# Reshaping a minibinder against a bacterial GNAT acetyltransferase

Our target was a bacterial N-acetyltransferase of the GNAT family, whose members typically transfer an acetyl group from acetyl-CoA to an amine. The site spanned a helix near its N-terminus, several strands and the helices beside them.

Target sequence: MWFGQEESTLEYIRGTSQYPTWVAMEGDTIFGFITLQRHYPQACEIHCIAVHAASRTTGVGRALVQGAEAWAHAQGTRFMQVKTLADSHPSPEYAQTRAFYKRLGFVPMELFPTLWGEKTPCLQMIKYLAG

Starting binder, 87 residues: MSLEELIEALKAKLESGDDFDEEFEEAALEVMKEFFKDFSWIDFDPPEKRKKRSGGDDSSAFYSIEQPSLVKFLWLMINQLKKKLKR

At the outset, the binder's second helix lay against target Leu10, Ile13 and Arg14, and the following loop passed target Ala50, Val51 and His52. A short binder strand paired with target Val23 and Met25, and the third helix rested on target Ile30.

Every structure and outcome you will meet here was computed, and none was measured. A script chose the mutations, and each variant was built on the running best and compared with it.

## 1. Ser64Phe + Leu70Thr

We began in the binder's strand, where Ser64 hydrogen-bonded to the backbone of target Met25, and its third helix, where Leu70 touched target Ser17. With Ser64Phe + Leu70Thr, predicted engagement was preserved, and the starting design stayed. Phe64 kept the backbone bond, and Thr70 moved to target Tyr12. Strands pair through the main chain, which probably explains the tolerance at 64.

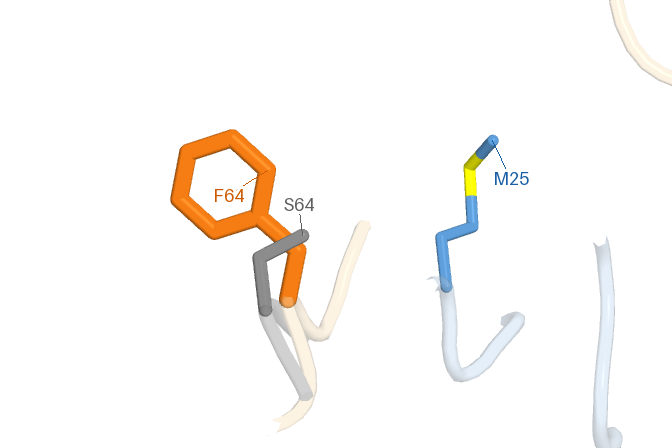
Ser64Phe beside target Met25, with the old side chain gray, the new one orange and target residues blue, as in all close-ups. The close-ups each come from a single predicted structure, whose polar contacts are dashed; the text counts only contacts that most of the models share.

## 2. Phe36Pro + Tyr63Val + Leu76Met

Binder Phe36 lay on target Ile13 and Phe33, and Leu76 on target Met25 and Ile30. Binder Tyr63 touched target Ala24, Glu26, Phe31 and Val60 and hydrogen-bonded to Thr58. In this variant, the predicted hold was far weaker, and we dropped it. The complex could not be placed reliably. Proline may have disrupted the helix, and valine lacks tyrosine's reach, but we could not separate these effects.

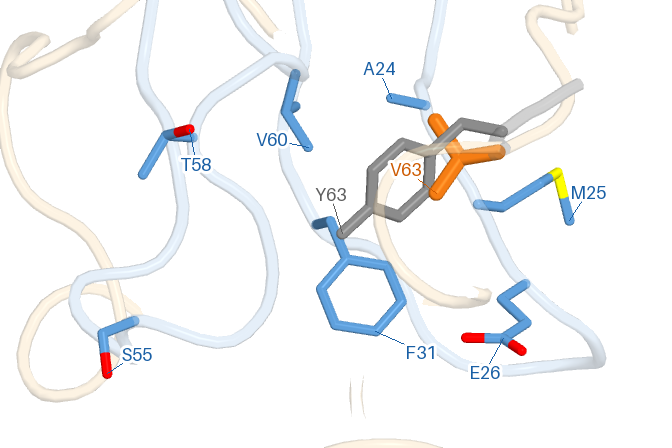
Tyr63Val with target Ala24, Glu26, Phe31, Thr58 and Val60.

## 3. Pro47Glu + Leu70Thr

Binder Pro47, in the loop, had no lasting partner, while Leu70 touched target Ser17. After Pro47Glu + Leu70Thr, the binder was predicted to bind as before, so the running best stood. Glu47 found no partner either, and Thr70 stayed on Ser17. Twice now, position 70 had accepted a smaller, more polar residue, suggesting that its packing mattered little.

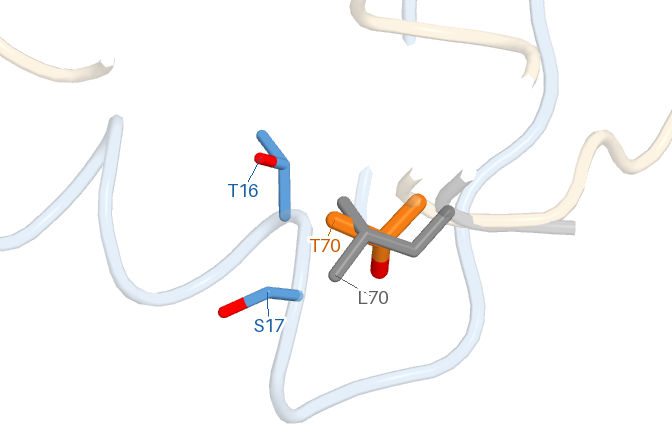
Leu70Thr near target Thr16 and Ser17.

## 4. Lys33Ile + Phe36Arg + Pro46Arg

In the binder's second helix, Lys33 formed a salt bridge with target Glu6 and touched Leu10 and Ile13, while Phe36 lay on target Ile13 and Phe33. Binder Pro46 touched target Thr57. The predicted binding outlook was positive, and this became the running best.

Ile33 packed against target Glu6, while Arg46 had no stable partner. Arg36 kept target Phe33 and hydrogen-bonded to Thr9, which binder Leu29 and Met32 now also touched. Arginine's greasy stem and polar tip plausibly suited this mixed surface, though no mutation could take sole credit.

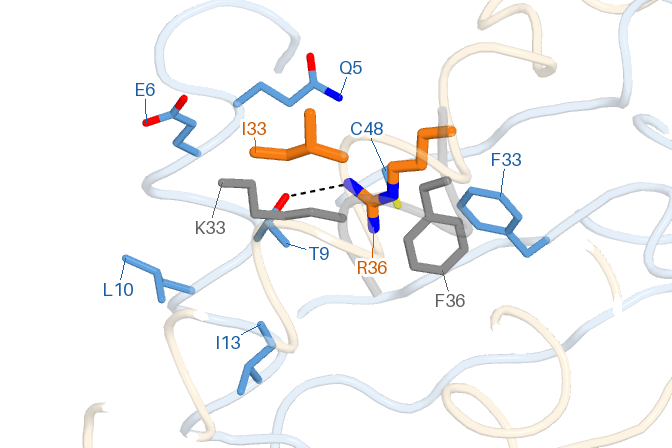
Phe36Arg and Lys33Ile with target Glu6, Thr9, Ile13 and Phe33.

## 5. Phe62Trp + Leu76Val

Binder Phe62 only grazed target Met25 and Glu26, whereas Leu76 rested on Met25 and Ile30. With both mutations, predicted engagement was impaired, and neither was kept. Trp62 remained peripheral and Val76 kept leucine's partners, but binder Lys83 lost its salt bridge to target Asp28. Valine, shorter and less comfortable in a helix, may have seated the third helix less well.

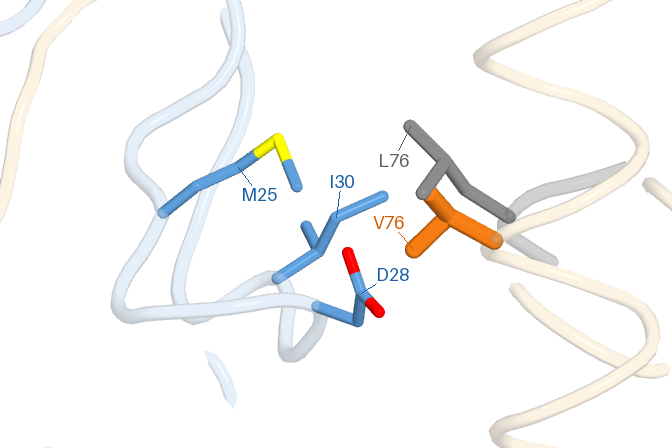
Leu76Val with target Met25, Asp28 and Ile30.

## 6. Pro68Gly + Leu76Ala

Binder Pro68, just past the strand, touched target Val23, and Leu76 covered target Met25 and Ile30. Here the modelled hold was far weaker, and the variant was discarded. Gly68 gained a backbone bond to target Thr21 but lost the Val23 packing, and Ala76 reached only Ile30. Stripping away nonpolar surface, and perhaps loosening the loop, apparently outweighed the new bond.

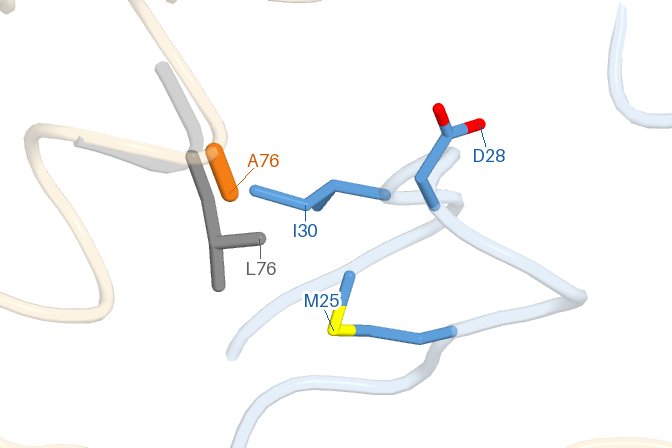
Leu76Ala with target Met25, Asp28 and Ile30.

## 7. Arg36Gln + Asp45Phe

Binder Arg36 engaged target Thr9 and Phe33, while Asp45 merely brushed target Gly59, Arg62 and Arg103. After these mutations, computed binding was about the same, and we kept the running best. Gln36 turned to target Met1 and Trp2, bonding to the latter's backbone, and Phe45 only skimmed Gln96. Another long polar residue could apparently stand in at 36.

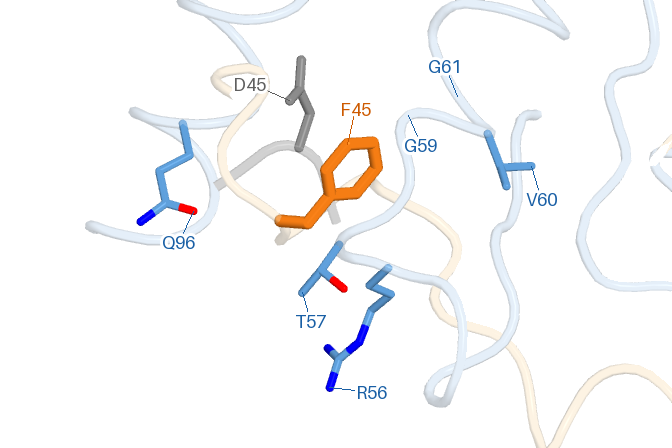
Asp45Phe near target Arg56, Gly59 and Gln96, with the old binder laid onto the new pose.

## 8. Phe39Asp + Ile65Val + Lys83Asn

Binder Phe39 nestled among target Ile30 to Phe33 and Ala50 to His52. Binder Ile65 covered target Trp22, Ala24, Ala63 and Leu64, and Lys83 paired with target Asp28. The predicted outlook was negative, so nothing carried forward. Asp39 and Asn83 lost their partners, Val65 no longer reached Leu64, and the binder shifted. Putting a charge into that largely nonpolar pocket was a likely cost, alongside the other losses.

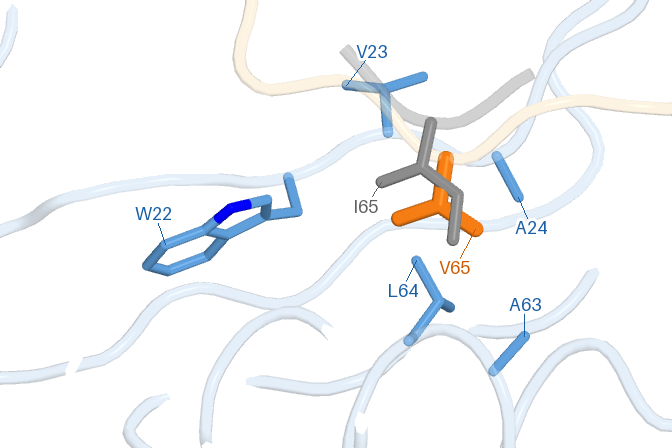
Ile65Val with target Trp22, Ala24, Ala63 and Leu64.

## 9. Glu25Asp + Gln67Phe

Binder Glu25 formed a salt bridge with target Arg14, and Gln67, in the strand, lay against target Trp22. With Glu25Asp + Gln67Phe, predicted engagement was severely impaired, and the pair was rejected. Yet Asp25 kept the bridge, losing only its packing on Arg14, and Phe67 touched target Pro20, Thr21 and Trp22. The contacts did not explain so large a drop.

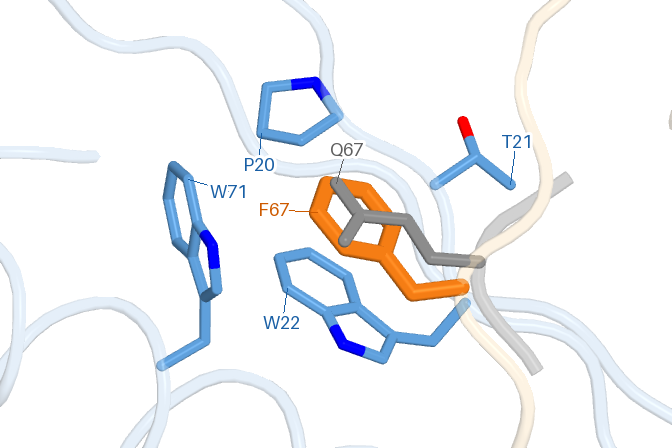
Gln67Phe with target Pro20, Thr21, Trp22 and Trp71.

## 10. Glu25Ser + Phe73Tyr

Binder Glu25 again started out paired with target Arg14, while Phe73 sat among target Tyr12, Thr21, Val23, Ile30 and Phe33. In this variant, the predicted hold was essentially unchanged, and the running best remained. Ser25 gave up the salt bridge, and Tyr73 kept every partner except Phe33. So the bridge seemed dispensable, which cast some suspicion on Phe67 in the previous variant.

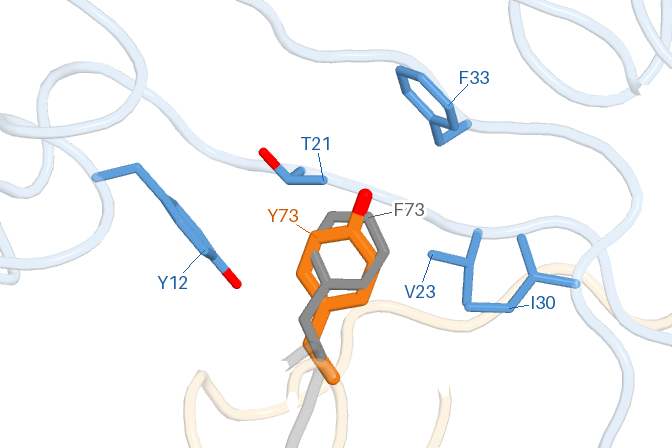
Phe73Tyr with target Tyr12, Thr21, Val23, Ile30 and Phe33.

## 11. Trp41Pro + Ile42Pro

In the binder's loop, Trp41 now touched target Ile49, and Ile42 touched target Glu93. After Trp41Pro + Ile42Pro, the binder was predicted to bind tighter, and we carried both forward.

Pro41 packed against target Trp2, Glu93, Tyr94 and Thr97. Pro42 met target Ile49, Thr97 and Phe100, and its backbone hydrogen-bonded to Thr97. Consecutive prolines restrict a backbone, so the pair may have held the loop in a shape that fitted against this helix, with compact rings facing the aromatics.

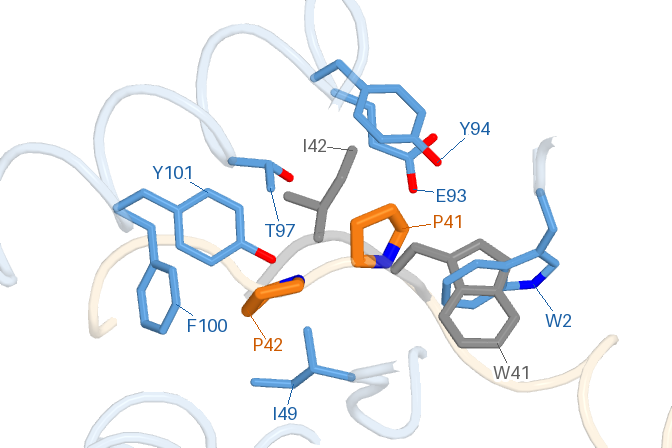
Trp41Pro and Ile42Pro with target Trp2, Ile49, Tyr94, Thr97 and Phe100.

## 12. Leu29Ile + Ser40Phe + Phe44Ser

Binder Leu29 lay on target Glu6, Thr9 and Leu10, Ser40 bonded to the backbone of target Val51, and Phe44 leaned on target Arg103. The predicted outlook was neutral, and the variant was set aside. Ile29 kept its partners, and Ser44 hydrogen-bonded to target Gln96. Phe40 kept the backbone bond and added target Ala53 and Arg56. As at 64, the main chain seemed to matter most.

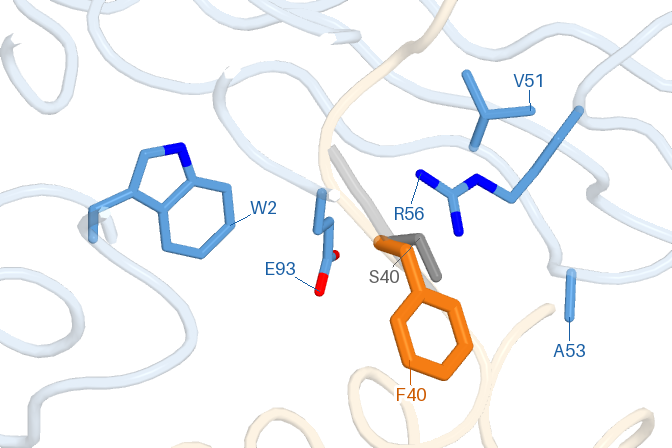
Ser40Phe with target Val51, Ala53 and Arg56.

## 13. Gln67Pro + Lys83Arg

Binder Gln67 touched target Trp22, and Lys83 formed its salt bridge with target Asp28. With these mutations, modelled engagement was preserved, leaving the running best in place. Pro67 still lay on Trp22, while Arg83 hydrogen-bonded to target Thr29 and the Asp28 backbone. Each replacement plausibly offered a comparable interaction.

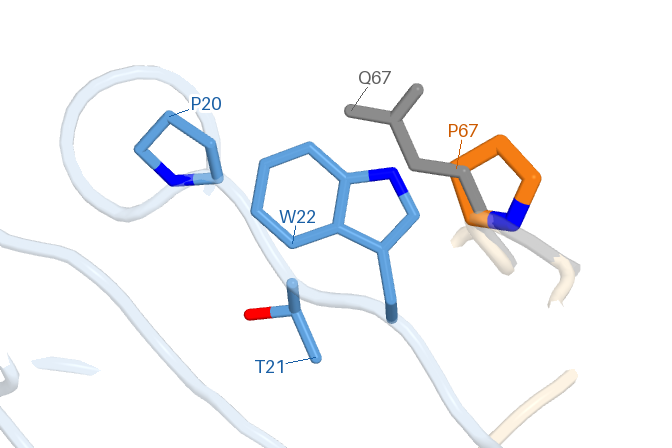
Gln67Pro with target Pro20, Thr21 and Trp22.

## 14. Phe73Tyr + Leu76Asp + Gln80Asp

These binder residues lined the third helix, and all touched target Ile30. Phe73 also reached target Tyr12, Thr21, Val23 and Phe33, Leu76 reached Met25, and Gln80 touched Thr29 and bonded to the Ile30 backbone. The predicted hold was far weaker, and we discarded the variant. No dependable pose emerged. Since Tyr73 had been tolerated earlier, the aspartates were the likelier cause, bringing negative charge onto a greasy patch near target Asp28.

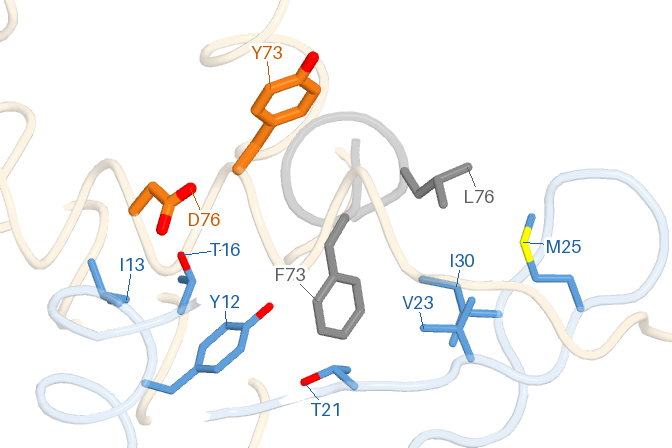
Phe73Tyr and Leu76Asp near target Val23, Met25 and Ile30, with the variant laid onto the earlier design's pose.

## 15. Phe44Asp + Pro68Val

Binder Phe44 leaned on target Arg103, and Pro68 on target Val23. After Phe44Asp + Pro68Val, the binder was expected to bind tighter, and this became the running best.

Asp44 formed a salt bridge with Arg103, touched target Ala99 and bonded to the Gln96 backbone. Val68 packed on target Thr21 and Val23 and bonded to the Thr21 backbone, using an amide hydrogen that proline lacks. Glycine had made that bond too, but valine also supplied packing. Either mutation, or both, could have driven the gain.

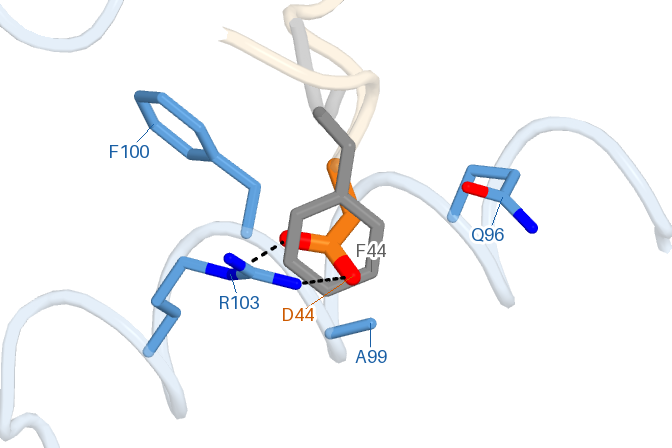
Phe44Asp with target Gln96, Ala99, Phe100 and Arg103.

## 16. Arg36Ile + Phe39Met + Phe62His

Binder Arg36 touched target Gln5 and Phe33 and bonded to Thr9, Phe39 filled the pocket between target Ile30 and His52, and Phe62 grazed target Glu26. The computed outlook was negative, and we kept none of them. Ile36 touched target Trp2 and Phe33 without any hydrogen bond, Met39 lost Ile30 and Phe31, and His62 stayed peripheral. The missing bond and the emptier pocket may both have contributed.

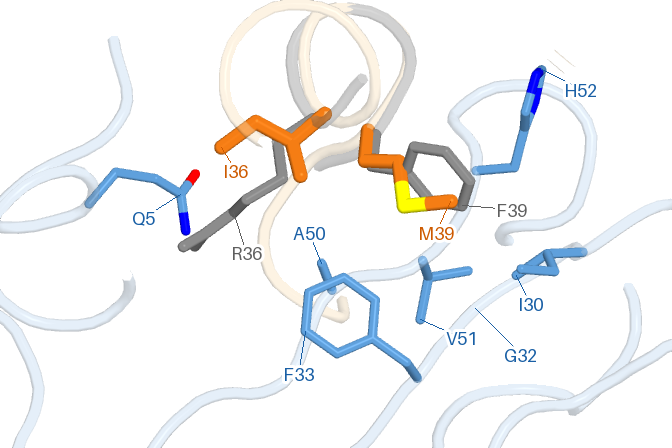
Phe39Met and Arg36Ile with target Gln5, Ile30, Phe33, Ala50 and His52.

## 17. Phe39Gln + Gln67Lys + Lys83Arg

Binder Phe39 occupied that same pocket, Gln67 touched target Trp22, and Lys83 paired with target Asp28. With this trio, predicted engagement was impaired, and the running best stood. Gln39 bonded to the target His52 backbone but lost Ile30, Phe31 and Phe33. Lys67 added target Trp71, and Arg83 behaved much as it had when tolerated earlier. Losing the ring at 39 again seemed the likeliest cost.

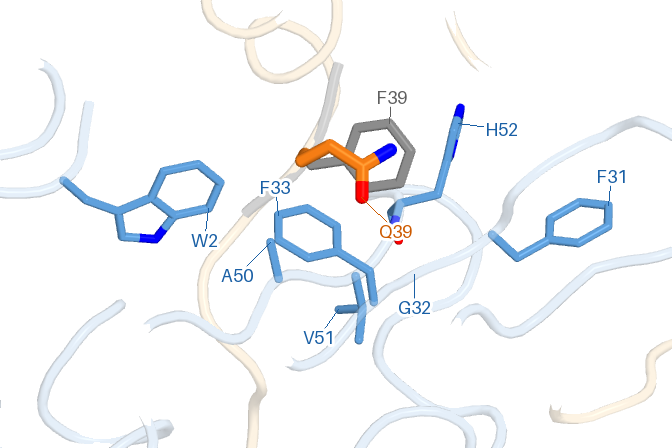
Phe39Gln with target Phe31, Phe33, Ala50, Val51 and His52.

## 18. Met32Gly + Gln67Leu

Binder Met32 lay across target Thr9, Tyr12 and Ile13, and Gln67 against target Trp22. In this variant, the modelled hold was far weaker, and it was dropped. The binder shifted, and neither new residue kept a stable contact. Glycine removed the side chain and tends to destabilize helices, so it probably contributed, though Leu67 could not be excluded.

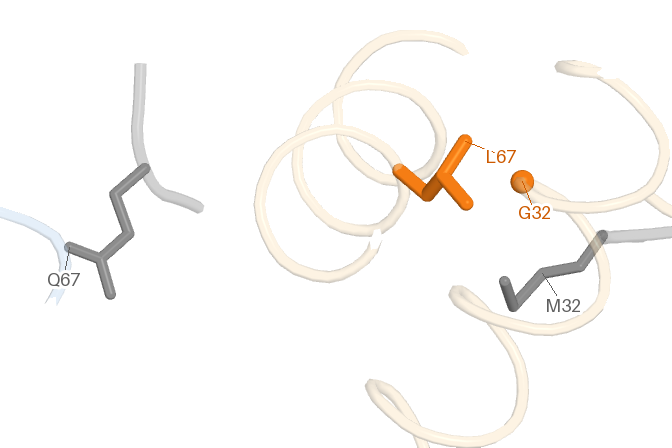
Gln67Leu and Met32Gly, with the old binder laid onto the new pose and no target residue near enough to draw.

## 19. Phe35His + Phe73Trp

Binder Phe35 and Phe73 both packed on target Ile30 and Phe33, with Phe73 also reaching Tyr12, Thr21 and Val23. After Phe35His + Phe73Trp, the binder was predicted to bind far more loosely, and neither was kept. His35 lost its contacts, while Trp73 moved toward target Ile13 and Thr16, retaining only Phe33. One ring may have been too polar for this patch and the other too bulky.

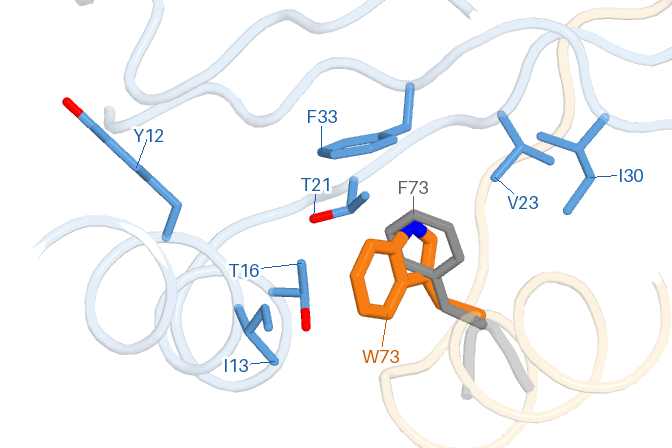
Phe73Trp with target Tyr12, Ile13, Thr16, Val23, Ile30 and Phe33.

## The final design

The best overall was variant 15, carrying Lys33Ile + Phe36Arg + Trp41Pro + Ile42Pro + Phe44Asp + Pro46Arg + Pro68Val. It was predicted to bind far better than the start, with a confidently modelled interface.

Final binder: MSLEELIEALKAKLESGDDFDEEFEEAALEVMIEFRKDFSPPDDDRPEKRKKRSGGDDSSAFYSIEQVSLVKFLWLMINQLKKKLKR

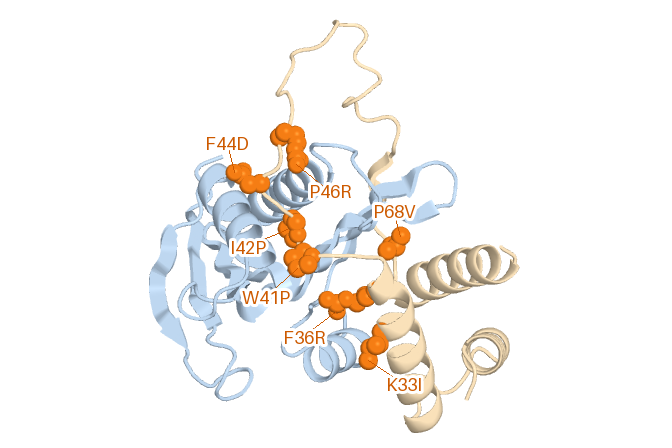
The final complex, with the target pale blue, the binder pale orange and side chains that differ from the start as orange spheres.

## What this target wanted

Bear in mind that mutations always came in groups, so these preferences were inferred. The predictions favored nonpolar cover around target Ile30 and Phe33, supplied by phenylalanines at binder 35, 39 and 73, with leucine at 76. They also favored Met32 against the target's first helix, with a long hydrogen-bonding residue at binder 36.

In the binder's loop, they favored prolines at 41 and 42 against target Tyr94, Thr97 and Phe100, and aspartate at 44 facing target Arg103. Along the strand, they favored intact backbone pairing, Ile65 on target Trp22, and valine at 68 to extend the pairing to target Thr21. Binder positions 40, 64 and 70 appeared more forgiving.

The predictions argued against replacing Phe39, shrinking Leu76, introducing tryptophan at 73, putting glycine or proline in the second helix, and bringing charged or polar side chains onto the greasy patch around target Ile30.